The target was a CMP/dCMP-type deaminase domain-containing protein from unclassified Rickettsiales.

Target sequence: MNLYQRLNDPMEFATEIAKKSFNEVDVPVACVIVNSKKELISYASNVVIKNNDATAHAEIEAIRKACKVVKNSKLHGMSLYVTLEPCIMCESAIYQARIKEVFFGAYNRNFRNIFKNIRHKYNYGQKKFQFFGGFKEEENSLLLKKYFKEVRKNNYS

Starting minibinder sequence: MDERIKEYAKSLAKKYKESPEKAKKSLRRFLEDNEISPEEIEELKEGLREELPESEVAELFEMLKQ

The predicted pose of the binder on its target:
């Protein structure tokens, strides 16, 4: 996929990237960053295990790449699409990068059970930045469920 | 209309066509995740009307009262 290519459905593109990463060691999560014209700026997959880096979530990798592409630490006017609900670390990184909008696919059940009340108390701005969840939710949730089932099977075989 | 709300409305409408109950769950989560003004709710309804009949938009919001 070429830089600045216009994407009709950035979440579908992110979902396809996550599917392609399924057979890799890391959790199959992908992130896509587009500008205000929905042109591709960067994309990445989760590489925590591959890189031995606890912070190498798809969002962090995509933000780093996008900043290098536009030669700026701020990504004004851009939108971030990620196949799994961002954790608190990634929410903060997204905010630091000045990303306009966040769209996500699957809900992070563990995060929501533990940190949901904390999220609403964090003031990232006047009205908080907004999360738009549930895009291709079933597809992305199924992919993660299959991944963790395979991980458990391999660890017990 | 806010482009974010319009994009979400399209996603929500597609989910409603698959299952109204799944759309209700999605909308409830969206309202839990965000502080949405009455004006933004009307924008969401406008976006939904571009994708769904008025009766279905009304039904979806009525289901939330459950």
């Amino acid at each position: 996929m070429n830089l600045y290519q216009r994407l009709n459905d950035p979440m579908e593109f992110a979902t396809e990237i996550a599917k392609k990463s399924f057979n890799e060691v890391d959790v199959p999560v992908a992130c896509v960053i587009v500008n205000s014209k929905k042109e591709l700026i960067s994309y990445a997959s989760n590489v925590v295990i591959k890189n031995n880096d606890a912070t190498a979530h798809a969002e962090i990798e995509a933000i780093r790449k996008a900043c290098k592409v536009v030669k700026n630490s701020k990504l004004h006017g851009m939108s971030l699409y990620v196949t799994l609900e961002p954790c608190i670390m990634c929410e903060s990184a997204i905010y630091q990068a000045r990303i306009k909008e966040v769209f996500f696919g699957a809900y992070n059940r563990n995060f929501r059970n533990i940190f949901k009340n904390i999220r609403h108390k964090y003031n990232y701005g006047q009205k908080k930045f907004q999360f738009f969840g549930g895009f291709k939710e079933e597809e992305n949730s199924l992919l993660l469920k299959k991944y963790f089932k395979e991980v458990r099977k391999n660890n017990y075989s | 209309m806010d482009e974010r709300i319009k994009e979400y409305a399209k996603s929500l409408a597609k989910k409603y066509k698959e299952s109204p109950e799944k759309a209700k769950k999605s909308l409830r989560r969206f309202l839990e995740d965000n502080e949405i003004s009455p004006e933004e709710i009307e924008e969401l309804k406008e976006g939904l009307r571009e994708e769904l009949p008025e009766s279905e938009v009304a039904e979806l919001f009525e289901m939330l009262k459950q």

All structures and binding effects described here were computed rather than measured, and may be mistaken.

## Design 1: Positions 29 and 33

The variant with Arg29 to Asp and Asp33 to Gln, both in the binder's second helix, was predicted to bind about as strongly as the starting sequence. Neither sequence settled into a reliable pose, so there were no contacts to compare. The starting sequence remained the baseline, the design to beat.

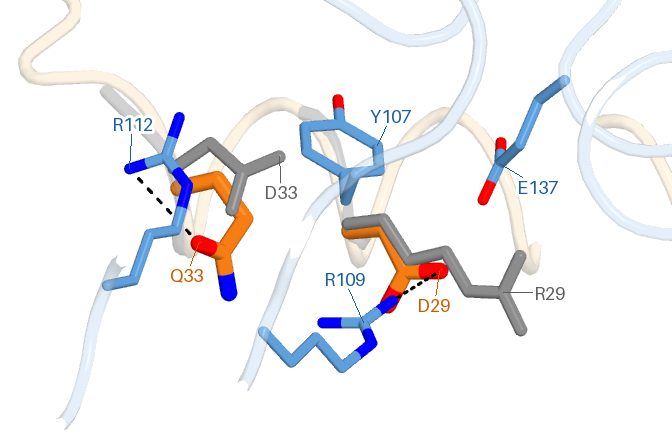
Arg29 to Asp and Asp33 to Gln near target Tyr107 and Arg112, with the old binder laid onto the new pose (old side chains gray, new ones orange, target residues blue). Dashes in these pictures mark polar contacts in a single prediction; the discussion ignores those that don't recur across predictions.

## Design 2: Position 33

Judged against the baseline, Asp33 to Ser conferred essentially no change in predicted binding. The swap removed a negative charge, but the binder's placement stayed uncertain, and Asp33 was kept.

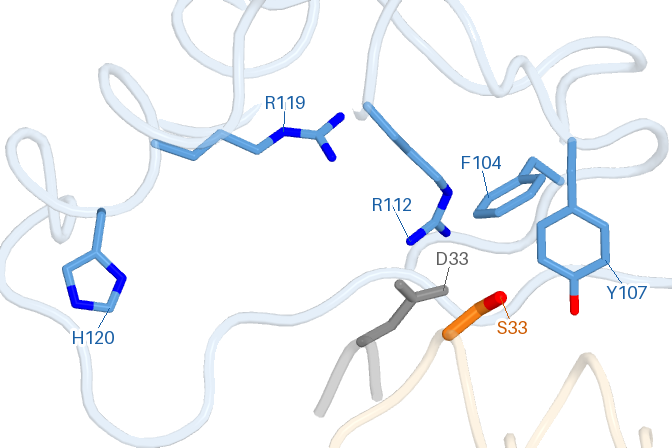
Asp33 to Ser near target Arg112 and Arg119.

## Design 3: Positions 29 and 33

In the presence of Arg29 to Met and Asp33 to Glu, modelled binding appeared largely unaffected. A flexible hydrophobic side chain and a longer acid still gave no well-defined complex, and the baseline stood.

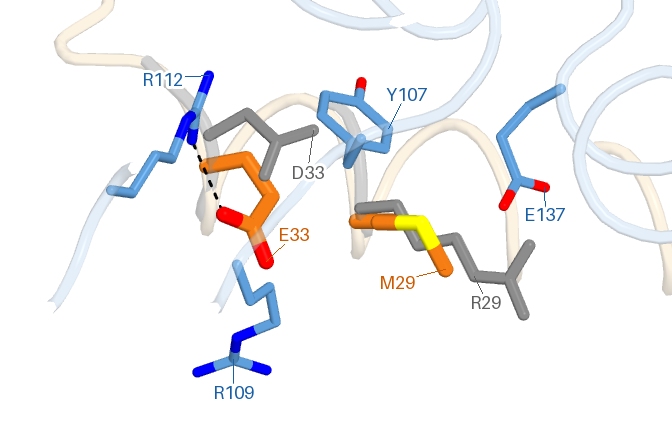
Arg29 to Met and Asp33 to Glu near target Tyr107 and Arg112, with the old binder laid onto the new pose.

## Design 4: Positions 15 and 29

Checked in silico, Lys15 to Gln in the first helix with Arg29 to Tyr looked like an upgrade. A credible pose emerged. Gln15 lay against target Gly134 and hydrogen-bonded to its backbone, while Tyr29 rested on target Tyr107 and Arg112. A ring plausibly suited those flat side chains better than a positive arginine, though the two swaps could not be credited separately. This became the baseline.

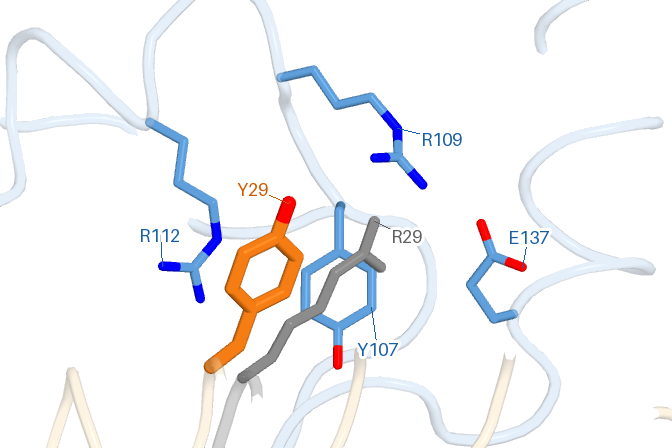
Arg29 to Tyr beside target Tyr107 and Arg112.

## Design 5: Positions 29 and 33

With Tyr29 to His and Asp33 to Ser engineered in, the binder was expected to be a looser partner. The pose became uncertain again. In the baseline, Asp33 had formed salt bridges with target Arg112 and Arg119, despite lying near the like-charged Glu85. Serine could not replace that charge pairing, a possible cause, although the ring at position 29 had changed too. Both swaps were dropped.

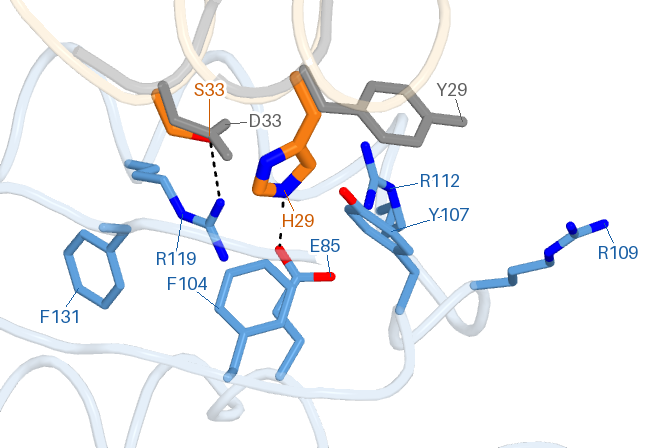
Tyr29 to His and Asp33 to Ser near target Tyr107, Arg112 and Arg119.

## Design 6: Positions 4 and 8

The predicted affinity conferred by Arg4 to Ile and Tyr8 to Phe, both in the first helix, trailed the baseline's by a wide margin. Arg4 had lain across target Glu101, Phe103 and Phe132, forming a salt bridge with the glutamate, and Tyr8 had touched target Phe132 and Phe135. No dependable pose survived, so making both side chains more hydrophobic was not enough to suit this aromatic patch. Neither swap was kept.

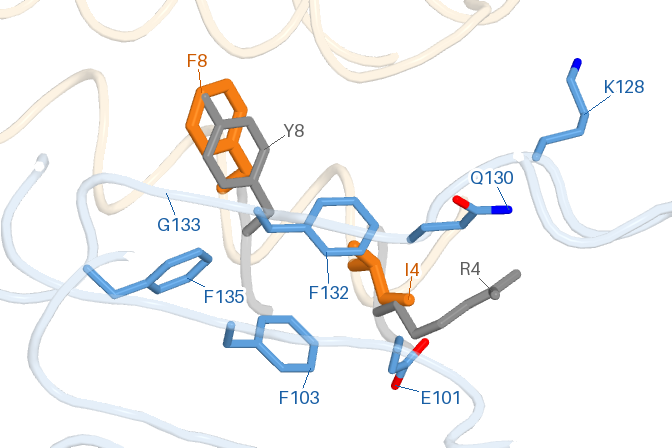
Arg4 to Ile and Tyr8 to Phe near target Glu101, Phe103, Phe132 and Phe135.

## Design 7: Position 11

The Ser11 to Thr variant was predicted to bind less strongly. Ser11, in the first helix, had sat against target Phe135, and adding just a methyl group left the pose unresolved. This close approach may have favored a small side chain, so serine stayed.

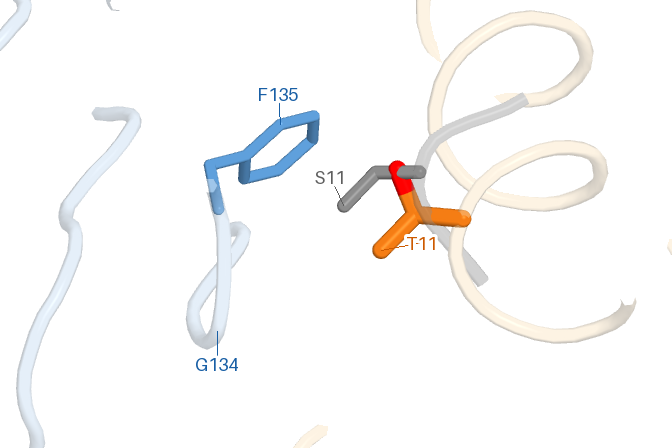
Ser11 to Thr beside target Gly134 and Phe135.

## Design 8: Positions 8, 15 and 22

Judged against the baseline, Tyr8 to Asn, Gln15 to Arg and Lys22 to Glu diminished predicted binding. The binder could no longer be placed reliably. Asn8 lacked the ring that had met target Phe132 and Phe135, and Arg15 replaced the hydrogen-bond partner of target Gly134. In the second helix, Glu22 reversed a charge that had paired with target Glu138. Any of these could have mattered, and all were discarded.

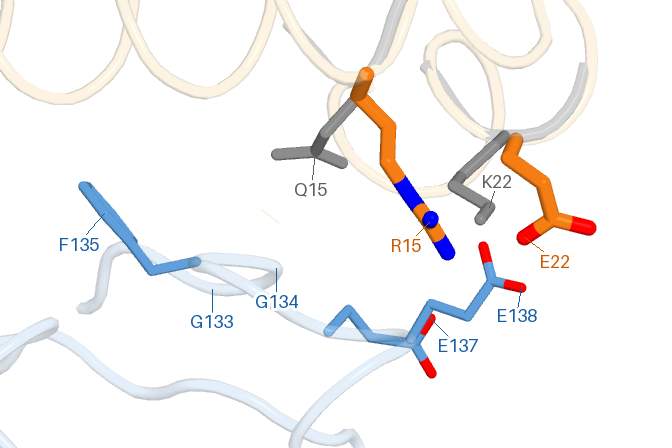
Gln15 to Arg and Lys22 to Glu near target Gly134 and Glu138, with the variant laid onto the earlier pose.

## Design 9: Positions 4, 8 and 35

In the presence of Arg4 to Ala, Tyr8 to Phe and the loop swap Glu35 to Val, modelled binding appeared greatly enhanced. Ala4 gave up the salt bridge yet still nestled against target Glu101, Phe103 and Phe132. Phe8 retained the contacts with target Phe132 and Phe135. Val35 only grazed target His120, where Glu35 had made no lasting contact. Elsewhere, binder Lys25 gained a salt bridge to target Glu137, while binder Glu32 lost one to target Lys116.

Design 6 had also carried Phe8, so the contrast suggested that a small residue at position 4 let the helix sit more snugly, although Val35 may have contributed. This became the baseline.

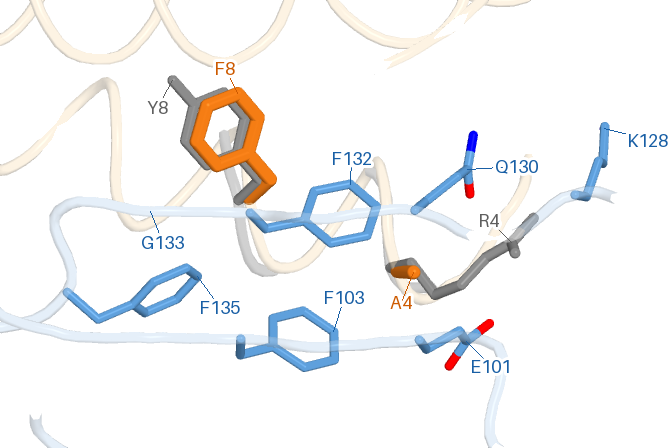
Arg4 to Ala and Tyr8 to Phe against target Glu101, Phe103, Phe132 and Phe135.

## Design 10: Positions 5, 7 and 29

Checked in silico, Ile5 to His and Glu7 to Lys in the first helix, together with Tyr29 to Gln, looked like a major downgrade. His5 reached target Gln130 and Phe132, more than Ile5 had managed, and Gln29 still touched target Tyr107 and Arg112. Lys7, however, put a positive charge beside target Lys38, where Glu7 had formed a salt bridge. That repulsion was a likely contributor, and the baseline was retained.

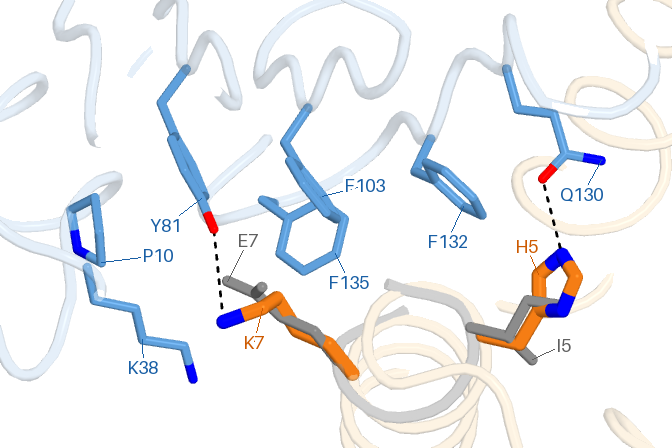
Ile5 to His and Glu7 to Lys near target Lys38, Tyr81, Gln130 and Phe132.

## Design 11: Positions 7, 25 and 36

With Glu7 to Leu, Lys25 to Arg and Ile36 to Ala built in, the target was expected to find the binder a looser partner. Leu7 preserved packing with target Tyr81, Phe103 and Phe135, but forfeited the Lys38 salt bridge and a hydrogen bond to Tyr81. Arg25, in the second helix, still paired with target Glu137 but left Tyr107, and the loop residue Ala36 lost a faint contact with target Gln130. The result hinted that position 7 needed more than hydrophobic contact. None of the swaps was kept.

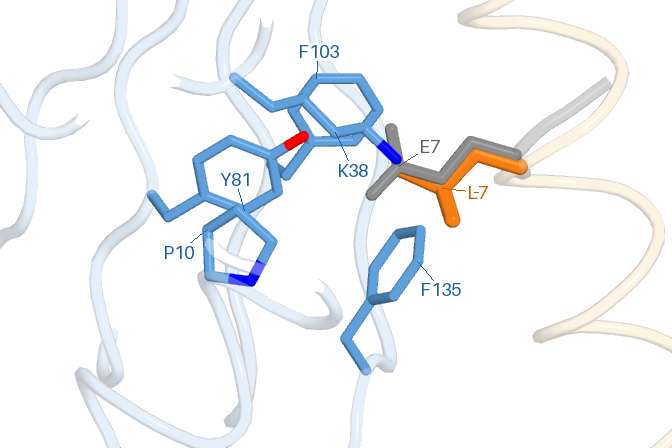
Glu7 to Leu near target Lys38, Tyr81 and Phe103.

## Design 12: Positions 4, 8 and 26

The computed affinity with Ala4 to Ile, Phe8 to Leu and Ser26 to Gln fell far short of the baseline's. No trustworthy pose remained. Ile4 added bulk against target Phe103 and Phe132, Leu8 removed an aromatic ring, and Gln26, in the second helix, replaced a serine hydrogen-bonded to target Tyr107. Crowding at position 4 would agree with Design 6, but was not isolated. The baseline held.

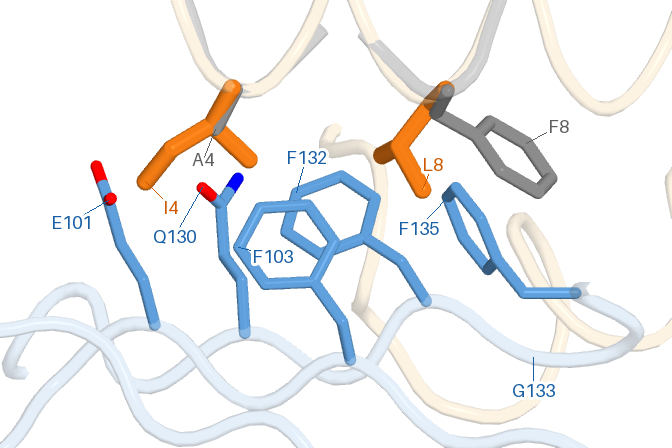
Ala4 to Ile and Phe8 to Leu near target Phe103, Phe132 and Phe135, with the variant laid onto the earlier pose.

## Design 13: Positions 4 and 26

The variant with Ala4 to Trp and Ser26 to Ile was predicted to bind much less strongly. It too lacked a convincing pose. Tryptophan was probably too bulky for the spot alanine had filled, and Ile26 could not hydrogen-bond to target Tyr107. Both swaps were set aside.

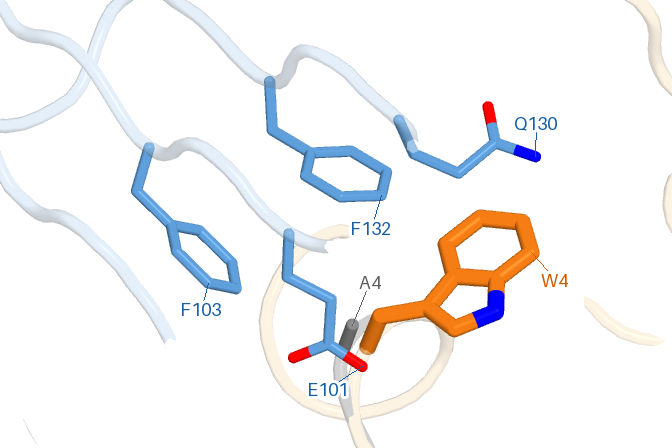
Ala4 to Trp near target Glu101, Phe103 and Phe132.

## Design 14: Positions 26, 30 and 40

Judged against the baseline, Ser26 to Arg, Phe30 to Trp and Glu40 to Asp improved predicted binding. Arg26 traded the hydrogen bond to target Tyr107 for one to the backbone of Gly133, and lay against Gly134, which binder Gln15 no longer touched. Glycines leave the backbone accessible, which may have suited arginine's long reach. Nearby in the second helix, Trp30 offered a larger ring to target Phe132. In the third helix, Asp40 exchanged a salt bridge with target Lys128 for a hydrogen bond to Gln130. The three swaps entered the baseline together, their individual shares unknown.

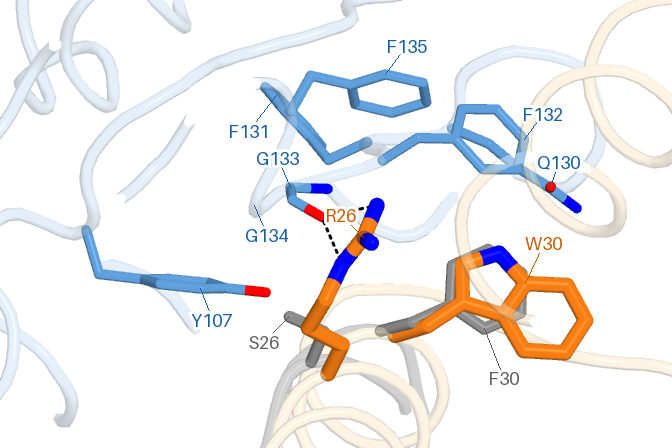
Ser26 to Arg and Phe30 to Trp near target Phe132, Gly133 and Gly134.

## Design 15: Positions 11, 22 and 29

In the presence of Ser11 to Thr, Lys22 to Leu and Tyr29 to Gln, modelled binding appeared diminished. Thr11 touched target Gly134 as well as Phe135, but binder Arg26 lost its hold on Gly133 and Gly134. Leu22 gave up the salt bridge to target Glu138, while Gln29 kept the same neighbors as tyrosine. The lost polar contacts may have outweighed the added packing, and the baseline was unchanged.

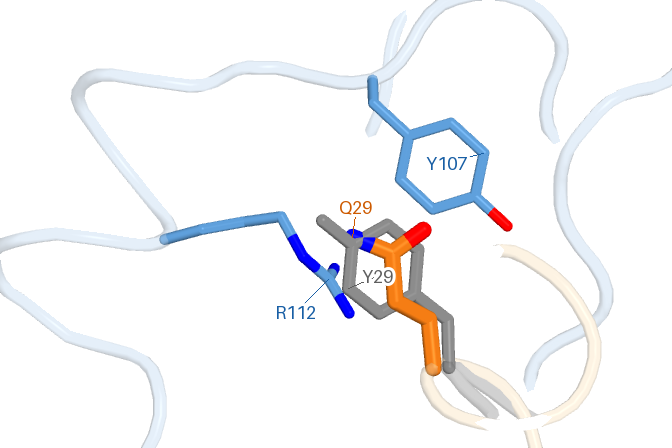
Tyr29 to Gln beside target Tyr107 and Arg112.

## Design 16: Position 29

Checked in silico, Tyr29 to His on its own looked like an upgrade. His29 kept a ring against target Tyr107 and Arg112 and added a hydrogen bond to Arg112, which an uncharged histidine can accept. Binder Asp40 also formed a salt bridge with target Lys128. In hindsight, the setback in Design 5 probably came from losing Asp33, although the surrounding sequence had since changed. His29 joined the baseline.

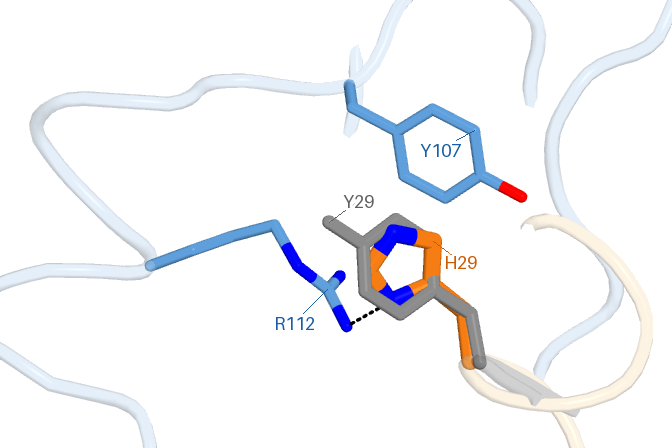
Tyr29 to His beside target Tyr107 and Arg112.

## Design 17: Positions 1, 11 and 35

With Met1 to Ile, Ser11 to Leu and Val35 to Asp engineered in, the binder was expected to be a looser partner. At the N-terminus, Met1 had spread across target Glu101, Lys128, Gln130 and Phe132, whereas the branched Ile1 made no stable contact. Leu11 reached target Gly134, and binder Arg26 lost its hydrogen bond to Gly133, as had happened with Thr11. A new bond from the backbone of Asp35 to target Lys128 apparently did not compensate. The swaps were dropped.

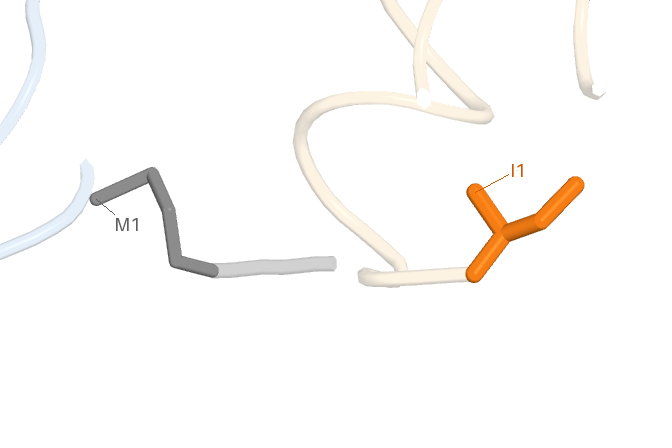
Met1 to Ile, with the old binder laid onto the new pose and no target residue close enough to be drawn.

## Design 18: Positions 7 and 26

The predicted affinity conferred by Glu7 to Asp and Arg26 to Lys lagged far behind the baseline's. Both swaps preserved charge, yet the pose became indeterminate. Aspartate may have been too short to engage target Lys38 and Tyr81, and lysine lacked the guanidinium group that arginine could offer the backbone of target Gly133. Neither was kept.

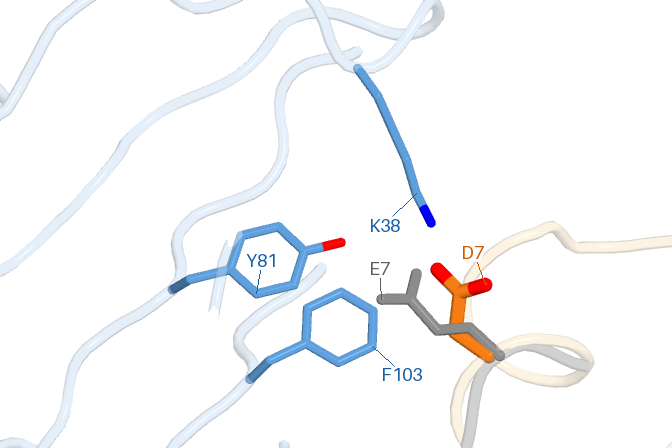
Glu7 to Asp near target Lys38, Tyr81 and Phe103, with the variant laid onto the earlier pose.

## What the predictions favored

Design 16 was the best overall, with a well-defined interface and far stronger predicted binding than the start. It carried Arg4 to Ala, Tyr8 to Phe, Lys15 to Gln, Ser26 to Arg, Arg29 to His, Phe30 to Trp, Glu35 to Val and Glu40 to Asp.

Final sequence: MDEAIKEFAKSLAKQYKESPEKAKKRLRHWLEDNVISPEDIEELKEGLREELPESEVAELFEMLKQ

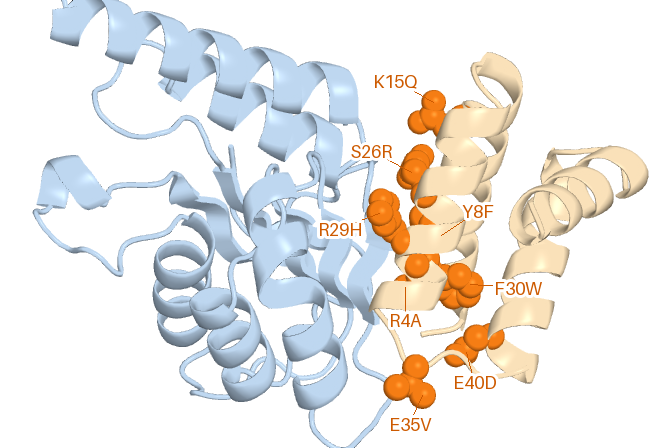
The final complex, with the target pale blue, the binder pale orange and side chains that differ from the start shown as orange spheres.

The predictions favored covering the target's aromatic patch of Phe103, Phe132 and Phe135 with a flexible Met1, small side chains at binder positions 4 and 11, hydrophobic Ile5, and aromatic rings at 8 and 30.

Around that core, they favored matched polar partners. Binder Glu7 paired with target Lys38 and Tyr81, Lys22 with target Glu138, and Arg26 with the backbone of target Gly133. Binder His29 supplied both a ring and a hydrogen bond at target Tyr107 and Arg112, Asp33 met target Arg112 and Arg119, and Asp40 met target Lys128 and Gln130.

Most swaps came in groups, so the cautions are inferences. The predictions argued against Ile or Trp at binder position 4, enlarging Ser11, losing the ring at 8 or 29, and removing the charges at 7, 22 or 33. At positions 7 and 26, keeping the charges alone did not suffice, and side-chain length and shape appeared to matter too.